Researcher: The target is a histidine kinase-like protein from Geodermatophilaceae, possibly just one domain of it: MRDEIWSHRSAPAACAADVLWQCAPATASELTDSRARLRERLADGGPAAPGEERLDLLMLAYEELGSNALRHGLPPVEITVTLSCGTWVLDVSDGAPGREPTPAVDRDPAAGGLGLHLVARLAAAHGWDSHDGRKHVWACIDAVPDGD

The starting design is a 73-residue minibinder: QLFLSRLSKRELRKFLRIFVRFRRKFREALESGGGDESFEEAFDEFFEEFEKSEIANDPEFKEFFRRWFERRR

The predicted pose of the binder on its target:
Amino acid sequence: MRDEIWSHRSAPAACAADVLWQCAPATASELTDSRARLRERLADGGPAAPGEERLDLLMLAYEELGSNALRHGLPPVEITVTLSCGTWVLDVSDGAPGREPTPAVDRDPAAGGLGLHLVARLAAAHGWDSHDGRKHVWACIDAVPDGD
Amino acid sequence: QLFLSRLSKRELRKFLRIFVRFRRKFREALESGGGDESFEEAFDEFFEEFEKSEIANDPEFKEFFRRWFERRR
Repeated sequence: MRDEIWSHRSAPAACAADVLWQCAPATASELTDSRARLRERLADGGPAAPGEERLDLLMLAYEELGSNALRHGLPPVEITVTLSCGTWVLDVSDGAPGREPTPAVDRDPAAGGLGLHLVARLAAAHGWDSHDGRKHVWACIDAVPDGD
Repeated sequence: QLFLSRLSKRELRKFLRIFVRFRRKFREALESGGGDESFEEAFDEFFEEFEKSEIANDPEFKEFFRRWFERRR
């Protein structure tokens, strides 16, 4: 129970897929740089630009899932963000199939454990699955609030 | 994280905003080599934002950050 906070399940089917971001960071520094560049691209998206809270959640998920893959997975780590029916689908993959994400519980509130819990609670959906010989950890984040 | 399970979605969205700001300031302090004063500023700002909510008085919340501050030394 407490040792599995990320469900083993495939990402939901998308209405339409549009890959808007793809990269393969090899280091924590590259991950941080790629996250900043993605944030800039999404903030500059014109009239459809997402609100700050939506961007913050995506950026947290990007960092948490990405750093988890870099620390615990096997290279190469690949990150894809797709916009489908108003929802970002963040997918982080590595070469270590069959392992659930490993949160850094009980160590450091600024590290990954608390962030993964926030993403799990605030994402529209989340999970992990293995396909094509790789582990995929994914989160679905609405680009606009649920109307709350 | 047990205290997060007690929060509503609205409270979690508030916490998200404050936590992300804290993470940014904490990371900046690490990268600049700013010393204990820079980390203390990040924690002080974090707790200041939480004074408007009941989360700041949660024992689990305080214990997590207390351990972080002590381990940093």

What is the site like?

Modeller: It is mostly helical. The target offers a hydrophobic patch of Leu57, Leu60, Leu114, Leu118 and Leu122, bordered by His117, Arg121 and the acidic Glu53, Asp56, Glu63, Glu64 and Asp148. The binder meets it mainly with its opening loop and the first of its three helices. All structures and outcomes here are computed predictions, not assay measurements. Each trial mutates the template, meaning the best binder so far, and is compared with it.

Researcher: What happens with methionine in place of Arg10 and valine in place of Arg23, both in helix 1?

Modeller: The pair is predicted to impair binding. Arg10 forms a salt bridge with target Asp148, and Arg23 with target Glu63 and Glu64. Neither uncharged replacement can do that, and the binder shifts. Either loss could be responsible.

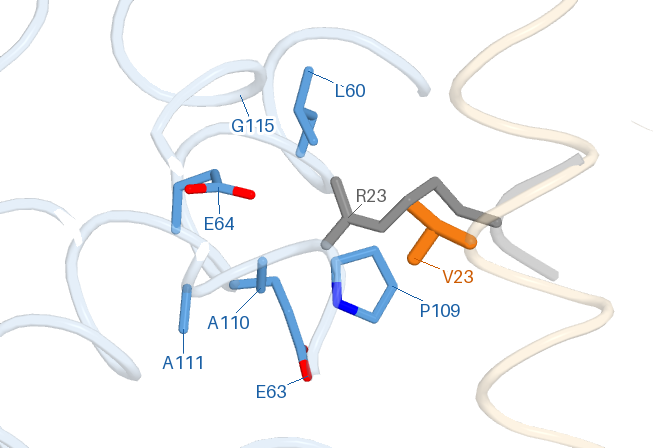
Valine in place of Arg23 near target Glu63 and Glu64, with the old side chain gray, the new one orange and target residues blue. The close-ups each come from a single predicted structure, whose polar contacts are dashed; the text goes by what most predictions agree on, which may be fewer bonds.

Researcher: And tyrosine in place of Leu12, with histidine in place of Phe65 in helix 3?

Modeller: The modelled interaction gets much weaker. Leu12 rests against target Arg121 and Leu122, while Phe65 has no lasting target contact. The variant has no reliable placement, so crowding by tyrosine or a disturbed binder core are only guesses.

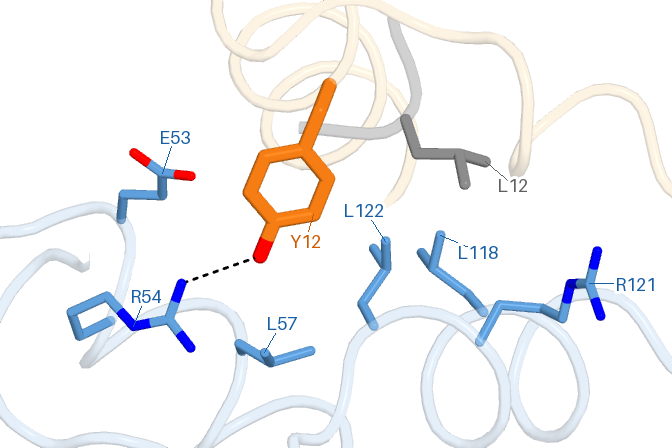
Tyrosine in place of Leu12, with target Leu118, Arg121 and Leu122.

Researcher: What about tryptophan in place of Arg23, alone?

Modeller: That is predicted to destabilize the complex. Tryptophan lies against target Glu63, but both salt bridges go and the binder moves. Bulk appears to be a poor substitute for positive charge beside two glutamates.

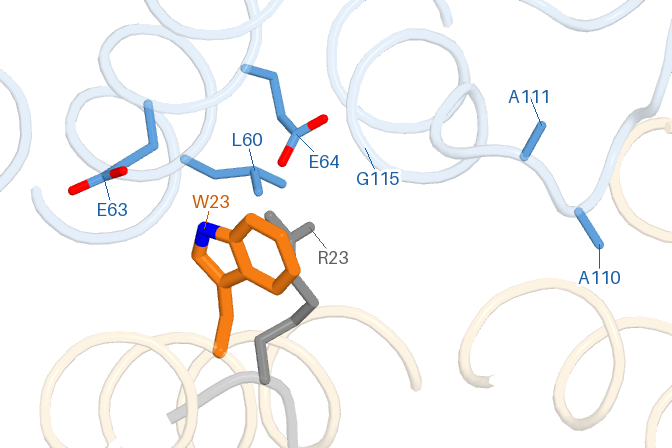
Tryptophan in place of Arg23, with target Leu60, Glu63 and Glu64.

Researcher: Next is alanine in place of Phe64, in helix 3.

Modeller: This mutation is predicted to improve binding, and the variant becomes the template. Phe64 only grazes target Pro109, and alanine makes no regular contact. Elsewhere, binder Phe19 gains target Leu60 and Gly115, and binder Arg24 no longer sits near the like-charged target Arg39, though binder Arg13 loses its bridge to target Asp148. Removing the ring may let helix 1 settle better.

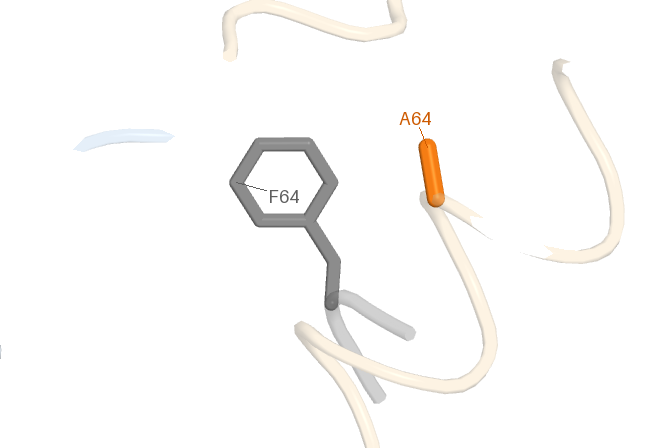
Alanine in place of Phe64, with the old binder laid onto the new pose and no target residue close enough to draw.

Researcher: How about asparagine in place of Leu2, in the opening loop, and tryptophan in place of Phe22?

Modeller: Together they are predicted to impair binding. Asn2 hydrogen-bonds to target His117, which leucine only brushes, while Trp22 loses the phenylalanine's faint touch on target Pro109. These contacts don't explain the decline.

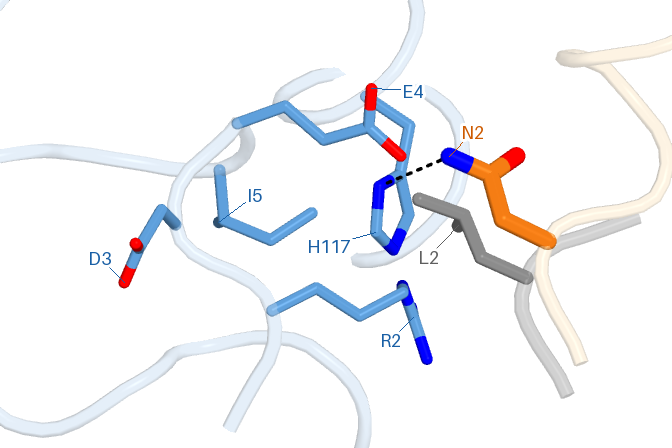
Asparagine in place of Leu2, with target His117 and Arg2.

Researcher: Isoleucine in place of Leu12 and methionine in place of Phe15?

Modeller: The modelled interaction is essentially unchanged, so the template stays. Ile12 keeps target Arg121 and Leu122 and adds Leu118. Met15 holds target Leu118 but lets go of Leu114. The leucine patch seems to tolerate this exchange of sizeable hydrophobic side chains.

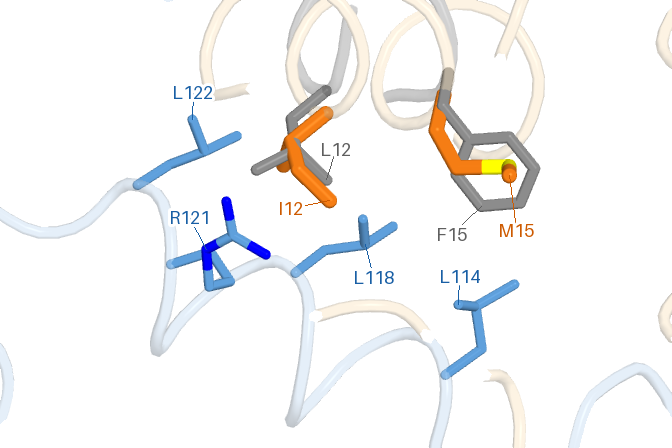
Isoleucine in place of Leu12 and methionine in place of Phe15, with target Leu114, Leu118, Arg121 and Leu122.

Researcher: What of glutamine in place of Arg23, with asparagine in place of the terminal Arg73?

Modeller: The modelled interaction gets weaker. Binder position 73 stays clear of the target either way. Gln23, polar but neutral, loses the bridges to target Glu63 and Glu64, and the binder repositions. That lost charge is the likelier cause.

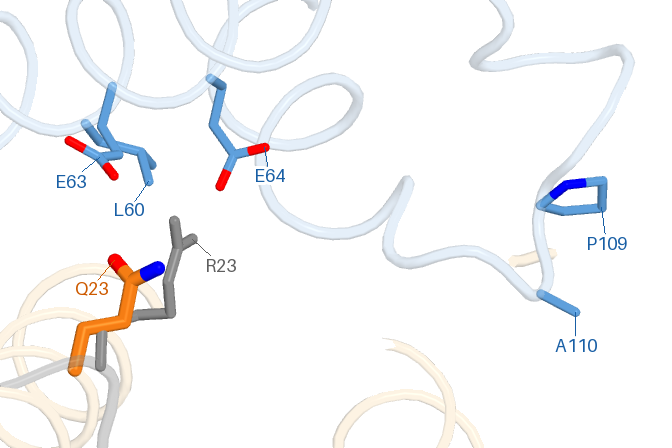
Glutamine in place of Arg23, with target Glu63 and Glu64.

Researcher: Now asparagine in place of Arg13 and lysine in place of Phe15.

Modeller: These are predicted to destabilize the complex severely. Asn13 still touches target Glu53, but without arginine's salt bridge. Lys15 gives up the ring's contacts with target Leu114 and Leu118, and the binder shifts. A charged side chain is probably costly against those leucines, where nothing balances it.

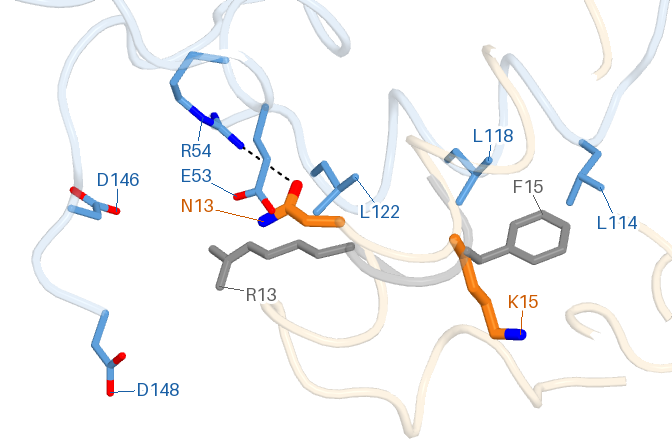
Asparagine in place of Arg13 and lysine in place of Phe15, with target Glu53, Leu114 and Leu118.

Researcher: And arginine in place of Leu4, with lysine in place of Arg13?

Modeller: Binding is predicted to be impaired. Lys13 preserves the salt bridge to target Glu53. Leu4, however, nestles against target Leu114, His117 and Leu118 while its backbone hydrogen-bonds to Arg121. Arg4 keeps none of this and the binder moves, which points to the loop losing a hydrophobic anchor.

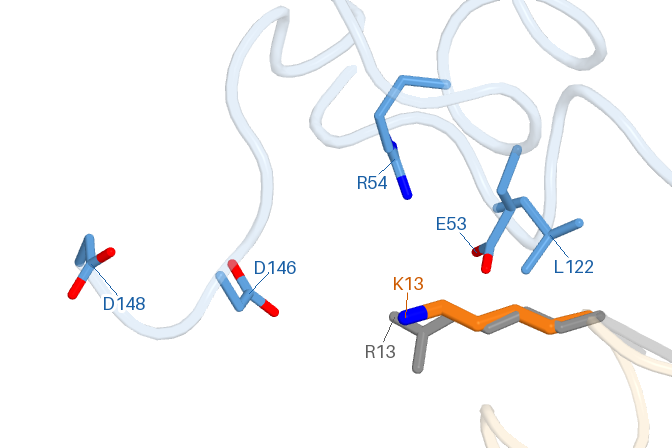
Lysine in place of Arg13, with target Glu53, Arg54 and Asp148.

Researcher: What does glutamine in place of Lys9 do alongside leucine in place of Arg13?

Modeller: Predicted binding stays about level, and the template is kept. Lys9 hardly reaches target Arg121 and Leu122, whereas Gln9 hydrogen-bonds to the Arg121 backbone. Leu13 forfeits the bridge to target Glu53, but lies against Glu53 and Leu122 and removes a positive charge near Arg54. Gains and losses may cancel.

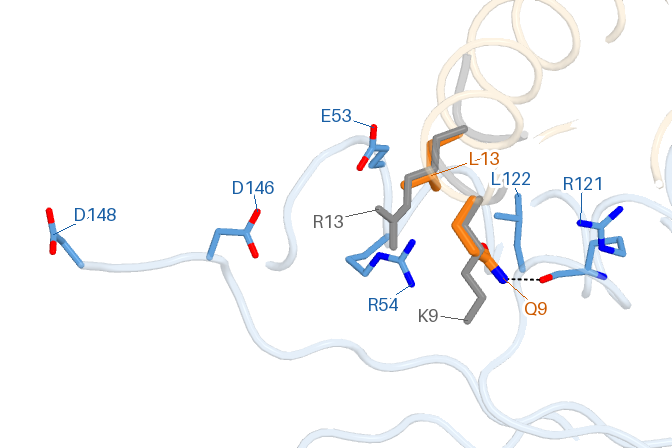
Leucine in place of Arg13 and glutamine in place of Lys9, with target Glu53, Arg121 and Leu122.

Researcher: Suppose asparagine in place of Arg13 comes with valine in place of Phe15.

Modeller: The modelled interaction weakens. Asn13 again lacks the bridge to target Glu53, and the short Val15 reaches target Leu118 but not Leu114. The setback is smaller than with Asn13 and Lys15, suggesting that binder position 15 prefers even a small hydrophobic group to lysine.

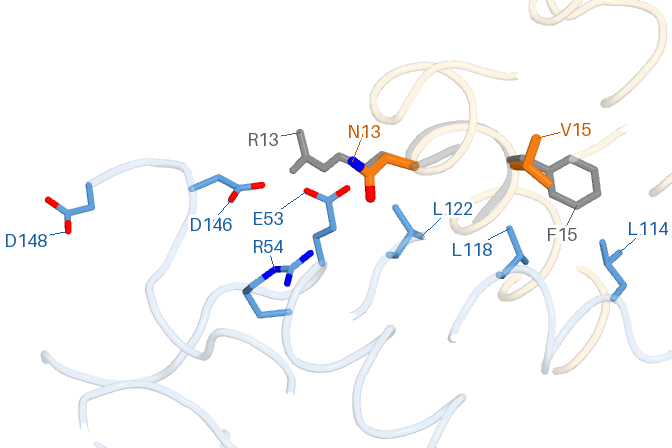
Asparagine in place of Arg13 and valine in place of Phe15, with target Glu53, Leu114 and Leu118.

Researcher: Serine in place of Arg23 and lysine in place of Arg27?

Modeller: This combination is predicted to destabilize the complex. Lys27 retains arginine's salt bridge to target Glu63, but Ser23 reaches neither glutamate, and binder Val20 comes off target Asp56. The charge at binder position 27 apparently cannot cover for the one missing at 23.

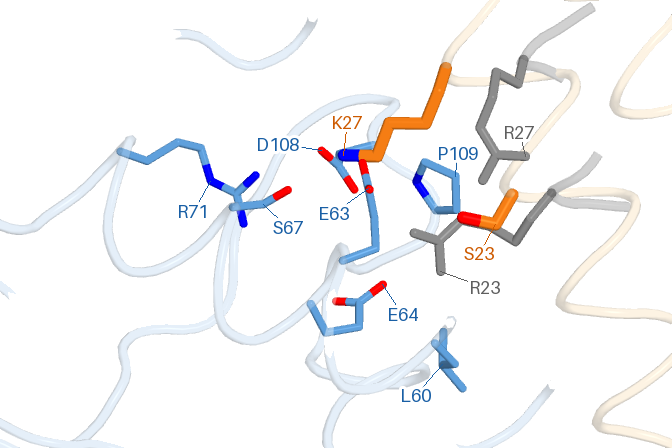
Lysine in place of Arg27 and serine in place of Arg23, with target Glu63 and Glu64.

Researcher: How do methionine in place of Leu16 and tyrosine in place of Arg23 fare?

Modeller: They are predicted to impair binding. Met16 keeps target Leu122 and trades Leu57 for Leu118. Tyr23 offers target Glu64 a hydrogen bond where arginine makes two salt bridges. That looks a poor exchange, though methionine may contribute too.

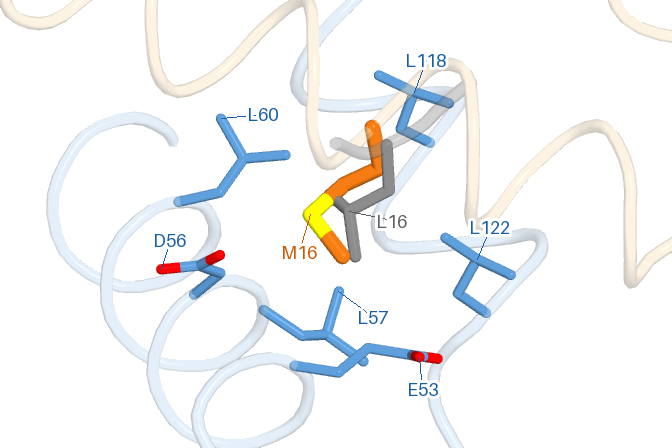
Methionine in place of Leu16, with target Leu57, Leu118 and Leu122.

Researcher: What about tyrosine in place of Leu7, in the opening loop, and glutamate in place of Arg72, in helix 3?

Modeller: A weaker modelled interaction results. Tyr7 keeps the backbone hydrogen bond to target Arg121. Arg72 hydrogen-bonds to the backbone of target Val105 and Asp106, and Glu72 loses both as the binder shifts. An acid may be unwelcome near that aspartate, but tyrosine's share is unknown.

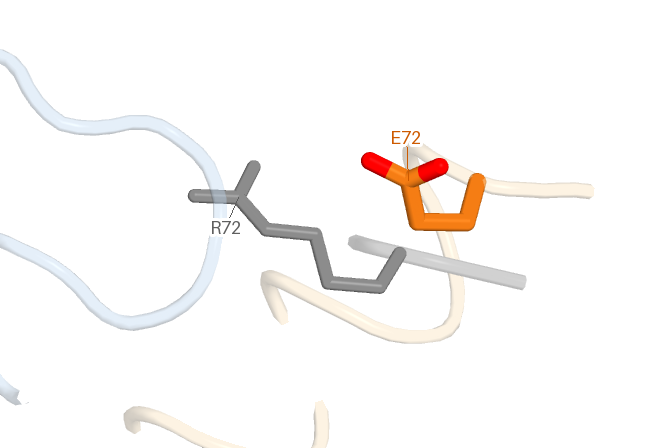
Glutamate in place of Arg72, with the old binder laid onto the new pose and no target residue close enough to draw.

Researcher: And leucine in place of Phe69, also in helix 3?

Modeller: This one is predicted to destabilize the complex. Neither side chain holds a target contact, yet the binder moves, and its Phe15 and Phe19 both leave target Leu114. Phe69 may support the interface from within the binder's fold.

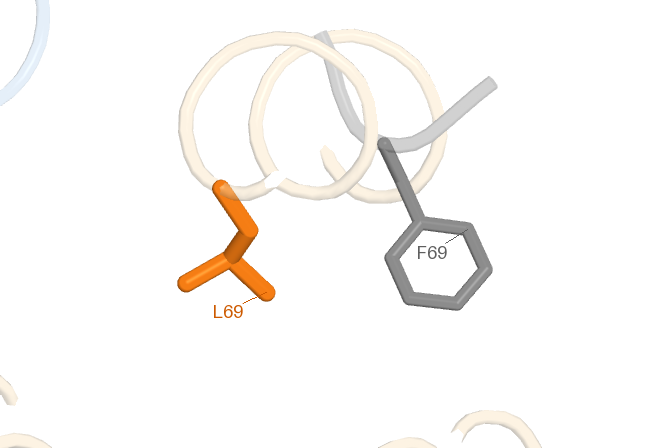
Leucine in place of Phe69, with the old binder laid onto the new pose and no target residue close enough to draw.

Researcher: What if glutamine in place of Lys9 is paired with leucine in place of Phe50, in helix 2?

Modeller: The modelled interaction gets stronger, and both mutations enter the template. Gln9 again bonds to the backbone of target Arg121, while position 50 stays off the target. The binder resettles: its Leu16 gains target Leu118, and its Phe61 and Phe65 reach target Leu114, though its Phe19 leaves target Leu60 and Gly115. Internal repacking may help, but neither mutation is tested alone.

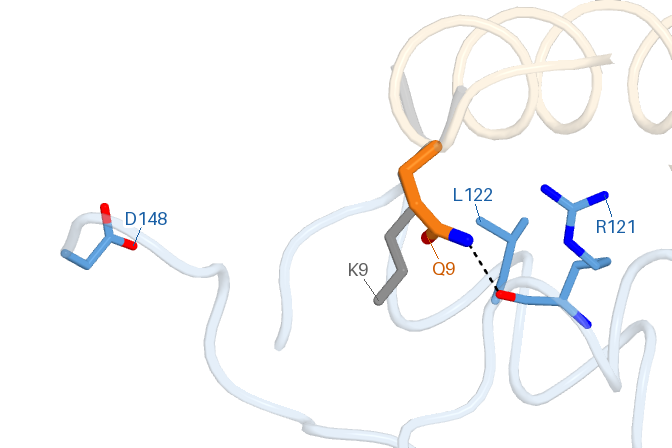
Glutamine in place of Lys9, with target Arg121, Leu122 and Asp148.

Researcher: In the opening loop, histidine in place of Leu2 and aspartate in place of Ser5?

Modeller: The two are predicted to stabilize the complex and are carried forward. His2 settles against target His117, which Leu2 does not engage in this template, while binder Gln1 lets go. Ser5 only skims target His117 and Arg121, but Asp5 hydrogen-bonds to the first and forms a salt bridge with the second. An acid plausibly suits this basic edge, though the credit cannot be divided.

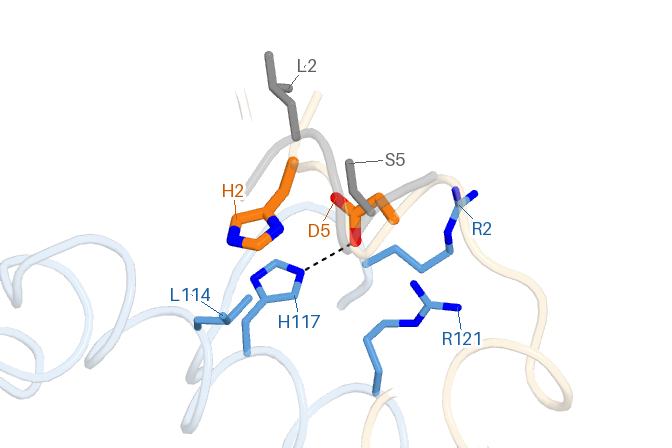
Aspartate in place of Ser5 and histidine in place of Leu2, with target His117 and Arg121.

Researcher: And leucine in place of Phe15 with tyrosine in place of Phe19?

Modeller: They are predicted to impair binding greatly. Leu15 keeps target Leu118 but loses Leu114. Tyr19 spreads from target Leu114 onto Leu60, Gly115 and Leu118, yet the binder shifts, pulling its Leu12 and Leu16 off target Leu118 and breaking its Asp5 bond to target His117. Burying a hydroxyl among leucines may be the problem, although the smaller Leu15 could also matter.

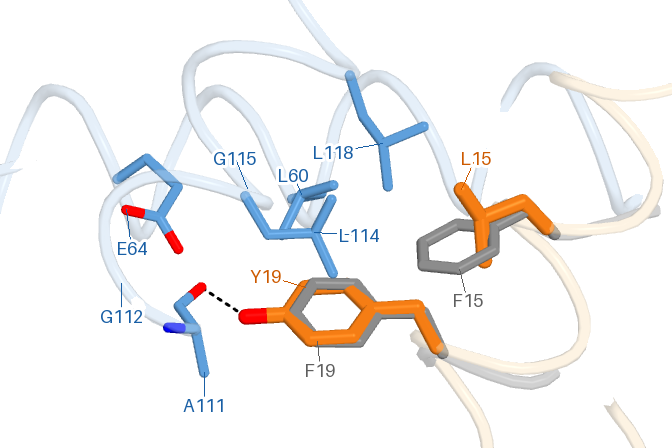
Tyrosine in place of Phe19 and leucine in place of Phe15, with target Leu60, Leu114, Gly115 and Leu118.

Researcher: Which design comes out best overall?

Modeller: The one carrying His2, Asp5, Gln9, Leu50 and Ala64. It is predicted to bind far better than the start, with a confidently modelled interface: QHFLDRLSQRELRKFLRIFVRFRRKFREALESGGGDESFEEAFDEFFEELEKSEIANDPEFKEAFRRWFERRR

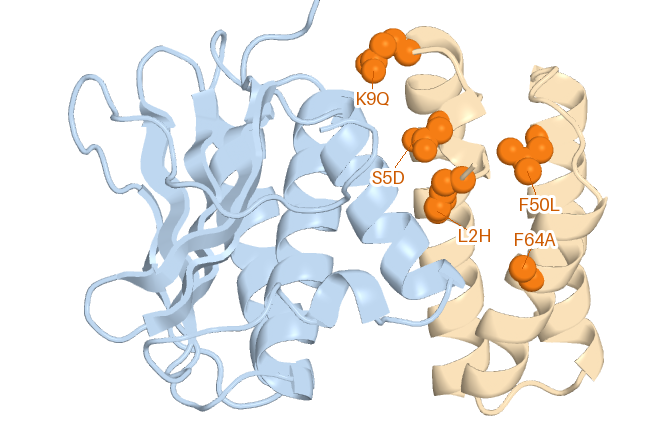
The final complex, with the target pale blue, the binder pale orange and side chains that differ from the start as orange spheres.

Researcher: So what does this target want from a binder?

Modeller: The predictions favor hydrophobic side chains at binder positions 4, 12, 15, 16 and 19, covering target Leu57, Leu114, Leu118 and Leu122, with binder Phe61 and Phe65 joining in. Isoleucine at 12 with methionine at 15 is tolerated.

Around that patch, they favor arginine at binder position 23 for target Glu63 and Glu64, with a positive residue at 27 beside it. Binder Arg13 pairs with target Glu53 and Asp148, though leucine serves when accompanied by Gln9. Target His117 and Arg121 are well met by binder His2, Asp5 and Gln9, plus backbone hydrogen bonds from positions 4 and 7. Behind the interface, the predictions favor alanine at 64 and keeping Phe69.

They argue against an uncharged residue at 23 and against charge at 4 or 15. Tyrosine at 12 or 19 also calls for caution, although each is seen only alongside another mutation.